Reshaping a nanobody against an MmcQ/YjbR family protein

A tryptophan in a loop was the most distinctive residue of this site, its broad ring surrounded by nanobody side chains. The target was a putative DNA-binding protein of the MmcQ/YjbR family from the Bacteroidota/Chlorobiota group, possibly one domain of it. All structures and effects described here were computed, and none was confirmed by experiment.

Target sequence: MSVEEIQNICRQLPTVTEDIKWGHDLVFSVGEKMFCVVGLDQSPTTASFKVRDDEFEEISNSPGFKPAPYVARYKWVLIEDVNKMKKADWEKYLLQSYELVKNKLPLKVRK

Starting nanobody: EVQLVESGGGLVQAGGSLRLSCVASGIDDGLVFMAWYRQPPGNERDWVATIFGDRTYYADSVKGRFTVSRDNAKNTLYLQMNSLEPEDTATYYCWDVMLAIWGQGTLVTVSS

Here is the predicted structure of the unmutated complex.
Amino acid sequence: MSVEEIQNICRQLPTVTEDIKWGHDLVFSVGEKMFCVVGLDQSPTTASFKVRDDEFEEISNSPGFKPAPYVARYKWVLIEDVNKMKKADWEKYLLQSYELVKNKLPLKVRK
Amino acid sequence: EVQLVESGGGLVQAGGSLRLSCVASGIDDGLVFMAWYRQPPGNERDWVATIFGDRTYYADSVKGRFTVSRDNAKNTLYLQMNSLEPEDTATYYCWDVMLAIWGQGTLVTVSS
Repeated sequence: MSVEEIQNICRQLPTVTEDIKWGHDLVFSVGEKMFCVVGLDQSPTTASFKVRDDEFEEISNSPGFKPAPYVARYKWVLIEDVNKMKKADWEKYLLQSYELVKNKLPLKVRK
Repeated sequence: EVQLVESGGGLVQAGGSLRLSCVASGIDDGLVFMAWYRQPPGNERDWVATIFGDRTYYADSVKGRFTVSRDNAKNTLYLQMNSLEPEDTATYYCWDVMLAIWGQGTLVTVSS
């Protein structure tokens, strides 16, 4: 998976904003809340995203994954190499992270 | 109920210093992922600095002059601003990145 392919998936979701933050992270947000962070300064490229509570332990202990540093309490995981996951799984997890984050927004900003 | 309250703003002459504070209440997440933004009069909100765990990041315009830090015992985020310039005039906001919560803002005016 390339960064461009991740961008293309996220850009298809409603009301997504995309920014470079803190000089080096590509950040995708809905309603000002992040749902995917791509570590552009990492080699290989990393990404972090939110998962469901009931899958967090399994995913974060899977090969190539770990709890996202400092923010695991929010059920964020980090994939250590974006090329280690298939496009279909990216589509599923990015949509899922987006939905999880969007559903915690106030009703007036969820559109 | 979660709130971020900034303080420490005011009028200062160019070359001076200020320290801004942001007190968090209603959460105790260790302030592990926090940022400072500023909004100059009549302009959009610009990123200033971020603290993430043990790492800090700065906008080029403030690098070497501003320092972000936190004191977990006081649940407080700080922005030390040195060598202030008139273009630093803005309302300064703290931001909790994970919760997407803004503070109310504190005005800094730097006179020449």

Numbering runs sequentially along each chain and follows no antibody scheme. That tryptophan, target Trp22, lay against binder Phe33 in CDR1, Trp47 in the framework, Thr50 and Tyr57 in CDR2, and Val97 in CDR3. Nearby target loops supplied Tyr70, Val71, Arg73 and Tyr74, while strands supplied His24, Met34 and Trp76. Each mutant was compared with the baseline, the best design up to that point, and every change was in the binder.

1. Phe33Tyr + Gly53Phe was predicted to weaken binding greatly. Phe33 had rested on target Trp22 and Met34, while Gly53 in CDR2 only grazed target Tyr70. The mutant had no reliable placement, so its contacts were unknown. A hydroxyl in a nonpolar patch or a ring in place of glycine could each have been responsible.

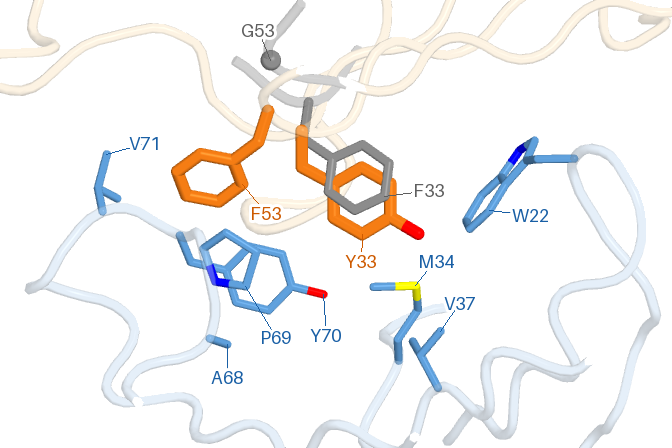
Phe33Tyr + Gly53Phe near target Trp22, Met34 and Tyr70, with old side chains gray, new ones orange and target residues blue. Throughout, dashed lines are the polar contacts of just the one model drawn; the text follows the consensus of the predictions, so the two can differ.

2. Val32Ile + Met98Phe was computed to be strongly unfavorable, leaving no dependable model of the complex. Val32 in CDR1 had leaned on target Tyr70, and Met98 in CDR3 on target Val71, Tyr74 and Trp76. Methionine can bend to fit among such neighbors, which a rigid ring may have been unable to do.

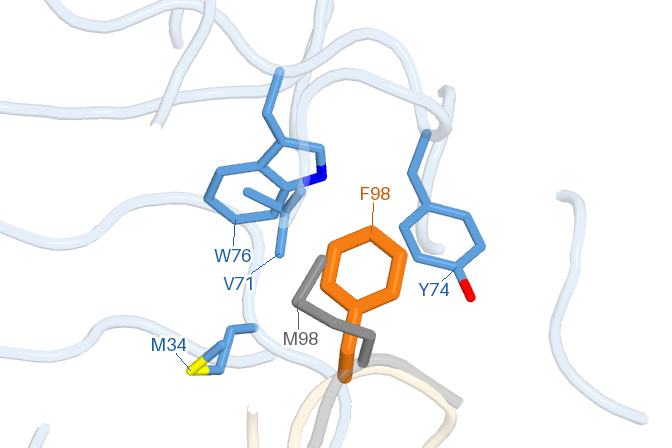
Met98Phe with target Val71, Tyr74 and Trp76.

3. For Tyr57Phe + Ala100Pro, predicted binding fell sharply and the nanobody's position became uncertain. Tyr57 had lain against target Trp22 and His24, and Ala100 in CDR3 against target Lys33. One change removed a hydroxyl and the other constrained the backbone, but their effects could not be separated.

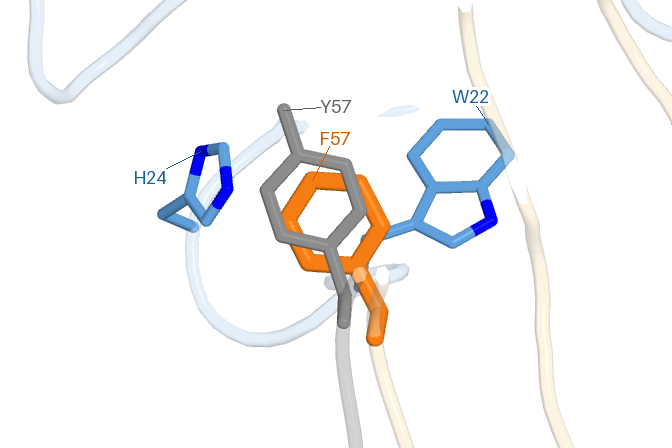
Tyr57Phe with target Trp22 and His24.

4. Gly53Tyr + Leu99Ala was also predicted to weaken binding severely, and no convincing complex emerged. Gly53 had only skimmed target Tyr70, as Leu99 in CDR3 had target Lys33 and Tyr74. Such light contacts explained little, though glycine may have permitted a loop shape that tyrosine resisted.

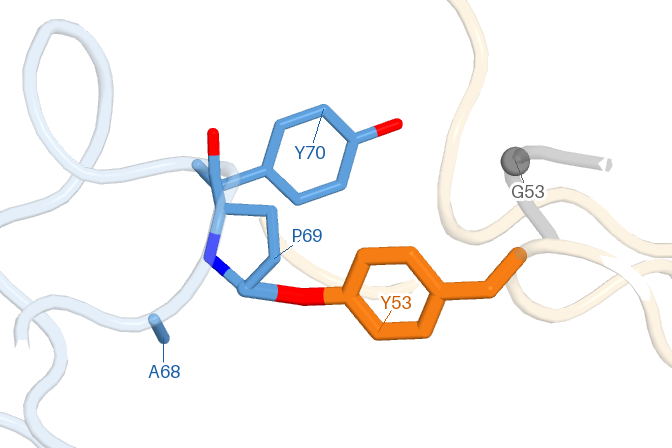
Gly53Tyr with target Pro69 and Tyr70.

5. Asp29Glu + Gly53Ile proved highly unfavorable in the computation. Asp29 in CDR1 had formed a hydrogen bond with target Tyr74, but the mutant could not be placed well enough to follow that bond. The acid had grown longer, and Gly53, beside target Tyr70, had again been given a bulky replacement.

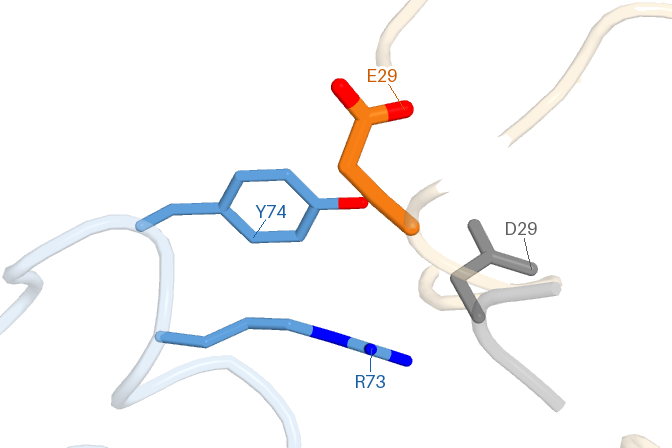
Asp29Glu with target Arg73 and Tyr74.

6. Asp28Asn + Leu99Ile was predicted to weaken binding substantially. In CDR1, Asn28 made a backbone hydrogen bond to target Arg73, which Asp28 had merely brushed. Ile99, like the leucine, stayed at the fringe of target Lys33 and Tyr74. These contacts did not explain the loss, and showed that an added hydrogen bond need not mean a better design.

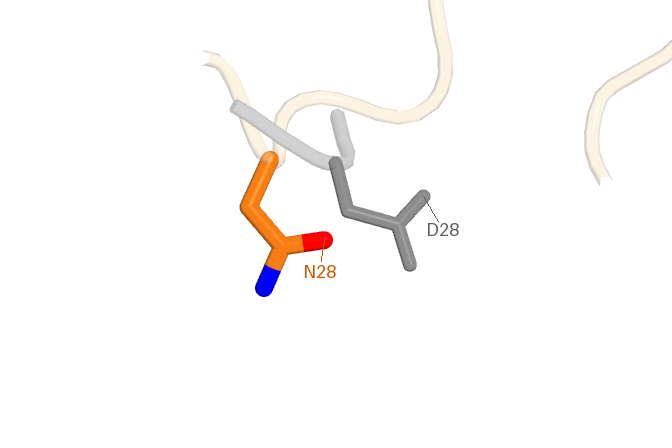
Asp28Asn, with no target residue near enough to be drawn.

7. Asp54Leu + Tyr57Asp was predicted to strengthen binding and became the baseline. In CDR2, Leu54 only grazed target Tyr70, as Asp54 had. Asp57 traded the tyrosine's packing against target Trp22 and His24 for a hydrogen bond to His24. The unchanged binder Arg55 now lay against His24, hydrogen bonded to it and formed a salt bridge with target Asp41. Removing a ring and moving a negative charge may have freed the arginine to reach these partners, though neither change was tested alone.

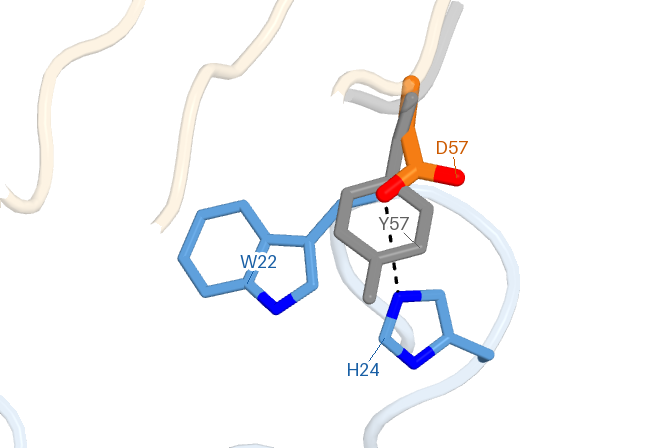
Tyr57Asp with target Trp22 and His24.

8. Val32Ile + Asp57Ser was computed to be very unfavorable against this new baseline, with no trustworthy placement. Val32 had contacted target Tyr70, and Asp57 had bonded to target His24. Serine, shorter and uncharged, may have failed to sustain that bond, but Val32Ile had also been part of mutant 2.

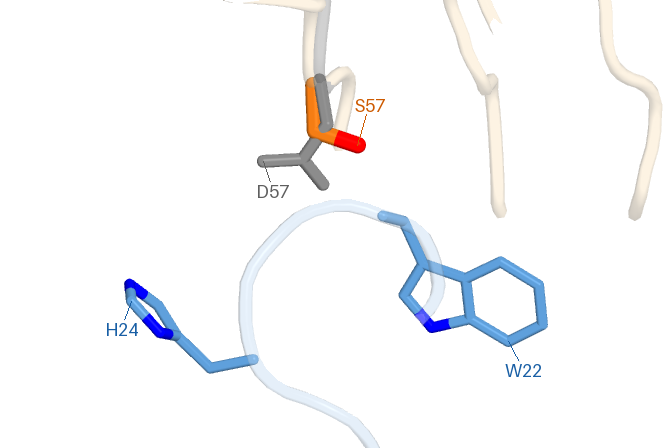
Asp57Ser with target Trp22 and His24.

9. A large loss of binding was predicted for Asp57Trp + Leu99Asp, whose position on the target was unresolved. Tryptophan removed the carboxylate that had bonded to target His24. Aspartate put a charge where Leu99 had lightly touched target Lys33 and Tyr74, and the nearby lysine was evidently not enough to rescue the pair.

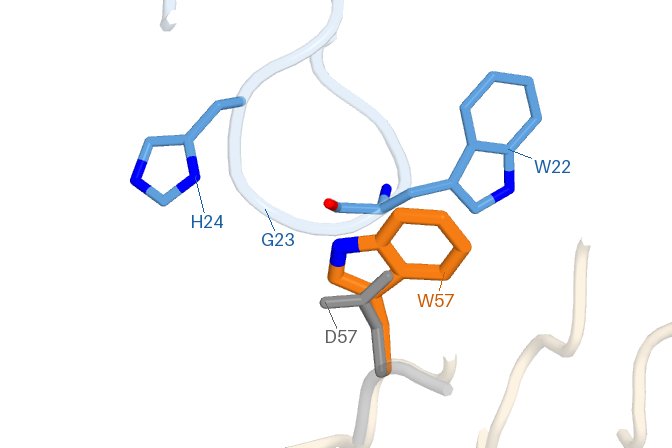
Asp57Trp with target Trp22, Gly23 and His24.

10. Asp28Glu + Phe33Gln was predicted to weaken binding markedly and gave no credible complex. In this baseline, Asp28 made a backbone hydrogen bond to target Arg73, and Phe33 covered target Trp22 and Met34. Glutamate could in principle keep a backbone bond, so replacing the nonpolar ring with a polar amide seemed the likelier cause.

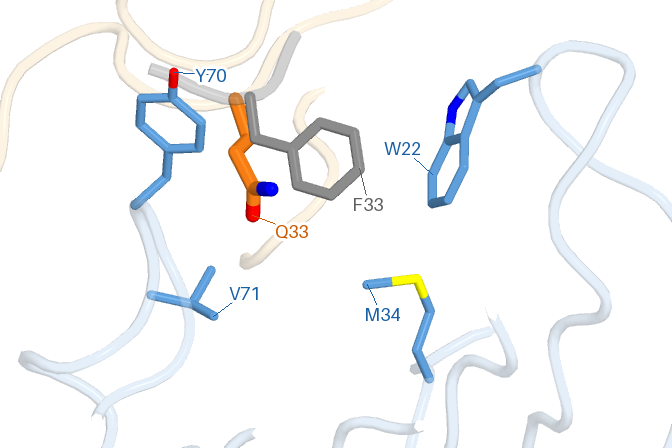
Phe33Gln with target Trp22 and Met34.

11. With Val32Pro + Asp57Ser, the computed effect was again strongly unfavorable, and the new contacts could not be read. Proline may have distorted CDR1 where Val32 met target Tyr70, while serine again removed the acid facing target His24.

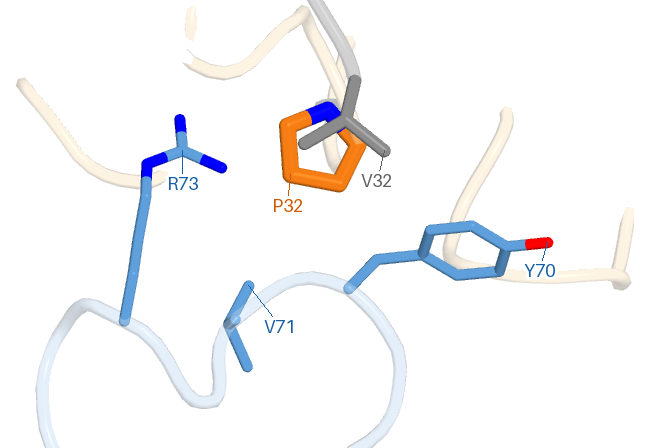
Val32Pro with target Tyr70, Val71 and Arg73.

12. Asp29Glu + Val32Glu was computed to be favorable, and both changes were carried forward. Asp29 had rested against target Arg73 and Tyr74 and hydrogen bonded to the tyrosine, whereas Glu29 only brushed Arg73. Binder Glu32 kept the valine's contact with target Tyr70, and binder Asp28 lost its backbone bond to Arg73. The contacts therefore did not explain the gain. Extra negative charge near Arg73 might have helped, although no salt bridge appeared there.

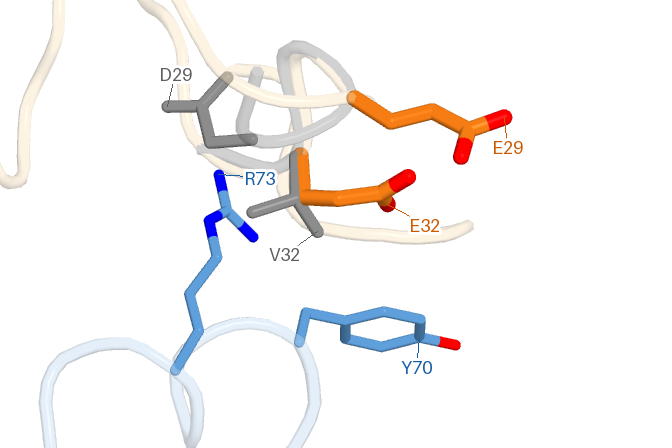
Asp29Glu + Val32Glu with target Tyr70 and Arg73, the old binder overlaid on the new pose.

13. Gly53Leu + Asp57Asn was predicted to weaken binding, and the nanobody shifted on the target. Leu53 met target Trp76 and Leu78, where glycine had grazed Tyr70. Asn57 hydrogen bonded to target Asp25 and the Trp22 backbone instead of His24. Binder Glu29 gained contact with target Val71, and binder Glu32 with target Ala72 and the Arg73 backbone. However, Phe33 left target Trp22, and binder Glu32 and Phe52 left target Tyr70. The new contacts apparently could not repay that lost aromatic packing.

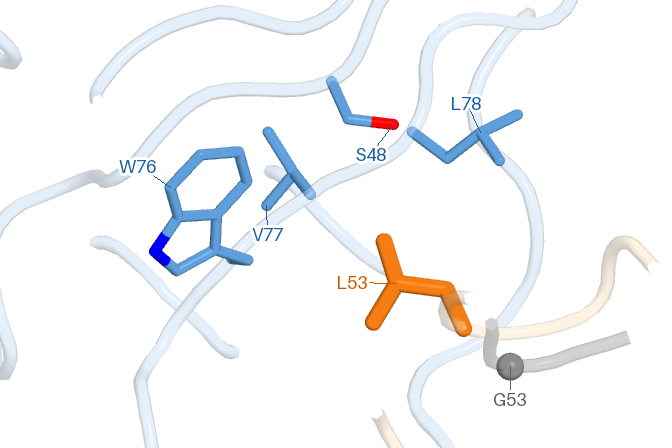
Gly53Leu with target Trp76 and Leu78, the old binder overlaid on the new pose.

14. Asp57Asn + Trp95Tyr was computed to be heavily unfavorable, and no reliable arrangement was found. Asparagine kept roughly the shape of the acid that had bonded to target His24 but lacked its charge. Tyrosine offered a smaller ring where Trp95 in CDR3 had lain against target Glu32. Either loss could have mattered.

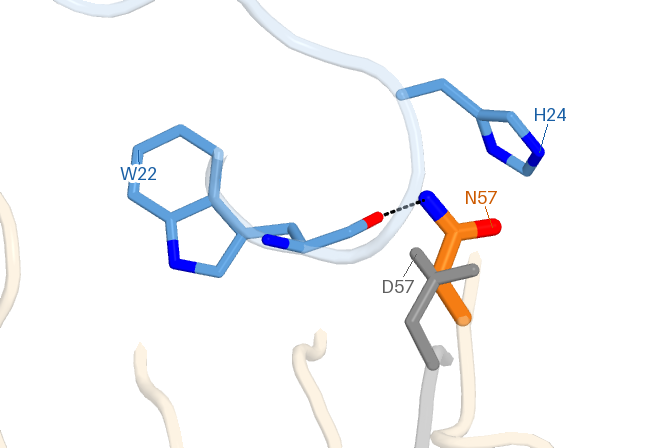
Asp57Asn with target Trp22 and His24.

15. Predicted binding dropped steeply for Asp57Ser + Met98Asp, which could not be positioned with any certainty. Besides losing the acid beside target His24, it placed a charge where Met98 had nestled among target Val71, Tyr74 and Trp76. Burying a carboxylate among such nonpolar groups is usually costly.

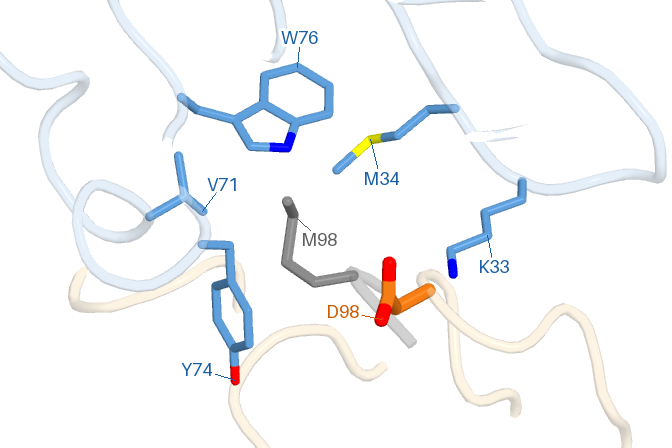
Met98Asp with target Val71, Tyr74 and Trp76.

16. Phe33Leu + Ala100Ser was predicted to weaken binding greatly, again without a dependable complex. Leucine stayed nonpolar but lacked the flat face that Phe33 had offered target Trp22 and Met34. Serine added a hydroxyl where Ala100 had fitted against target Glu32 and Lys33. Neither change could be blamed alone.

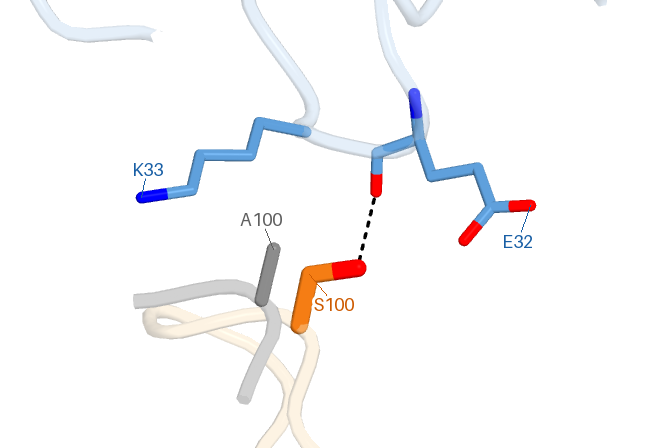
Ala100Ser with target Glu32 and Lys33.

17. Phe52Leu + Arg55Lys was computed to be strongly unfavorable. Phe52 in CDR2 had pressed against target Tyr70, which Leu52 hardly reached. Lys55 also only skimmed Tyr70, giving up the arginine's contacts with target His24 and Asp41. Binder Glu29 gained packing and a hydrogen bond with target Tyr74, but binder Glu32 left target Tyr70 and Trp95 left target Glu32. Keeping a nonpolar group and a positive charge seemed insufficient without the original shapes.

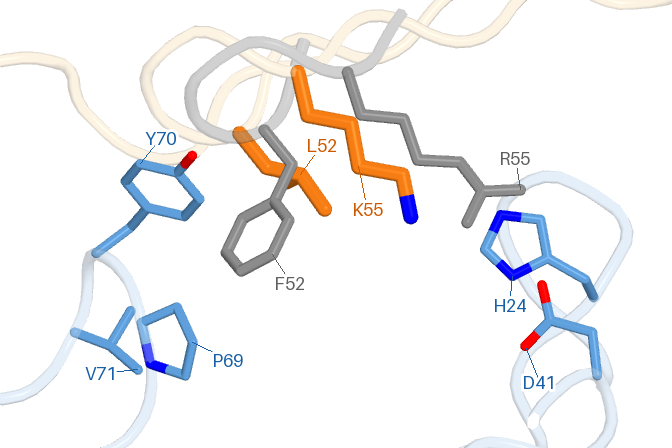
Phe52Leu + Arg55Lys with target His24, Asp41 and Tyr70.

The best design overall was mutant 12, carrying Asp29Glu + Val32Glu + Asp54Leu + Tyr57Asp. It was predicted to bind more strongly than the starting nanobody, and its interface was modelled with moderate confidence.

Final nanobody: EVQLVESGGGLVQAGGSLRLSCVASGIDEGLEFMAWYRQPPGNERDWVATIFGLRTDYADSVKGRFTVSRDNAKNTLYLQMNSLEPEDTATYYCWDVMLAIWGQGTLVTVSS

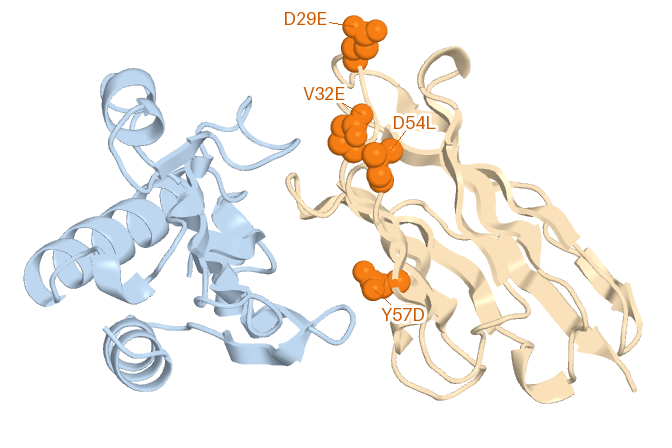
The final complex, with the target pale blue, the binder pale orange and the changed side chains as orange spheres.

The predictions favored a binder that covered the target's aromatic residues with well-fitted, largely nonpolar side chains. Binder Phe33, Trp47, Thr50 and Val97 surrounded target Trp22, Phe52 met target Tyr70, and flexible Met98 lay among target Val71, Tyr74 and Trp76. Binder Trp95 and small Ala100 rested against target Glu32, and Leu99 against target Tyr74.

Around this core, the predictions favored charged residues: binder Arg55 reaching target His24 and Asp41, Asp57 bonding to His24, and Glu32 beside target Tyr70. Binder Glu29 and Leu54 accompanied the gains while making little contact, and the Gly30 backbone bonded to target Arg73.

They argued against enlarging binder Gly53, replacing Asp57 with a neutral residue, or altering Phe33, Met98 or the Phe52 and Arg55 pair. Because every mutant carried two changes, these remain inferences about individual positions. Even conservative replacements often fared poorly, so the predictions favored preserving side-chain shape at the core as well as chemical class.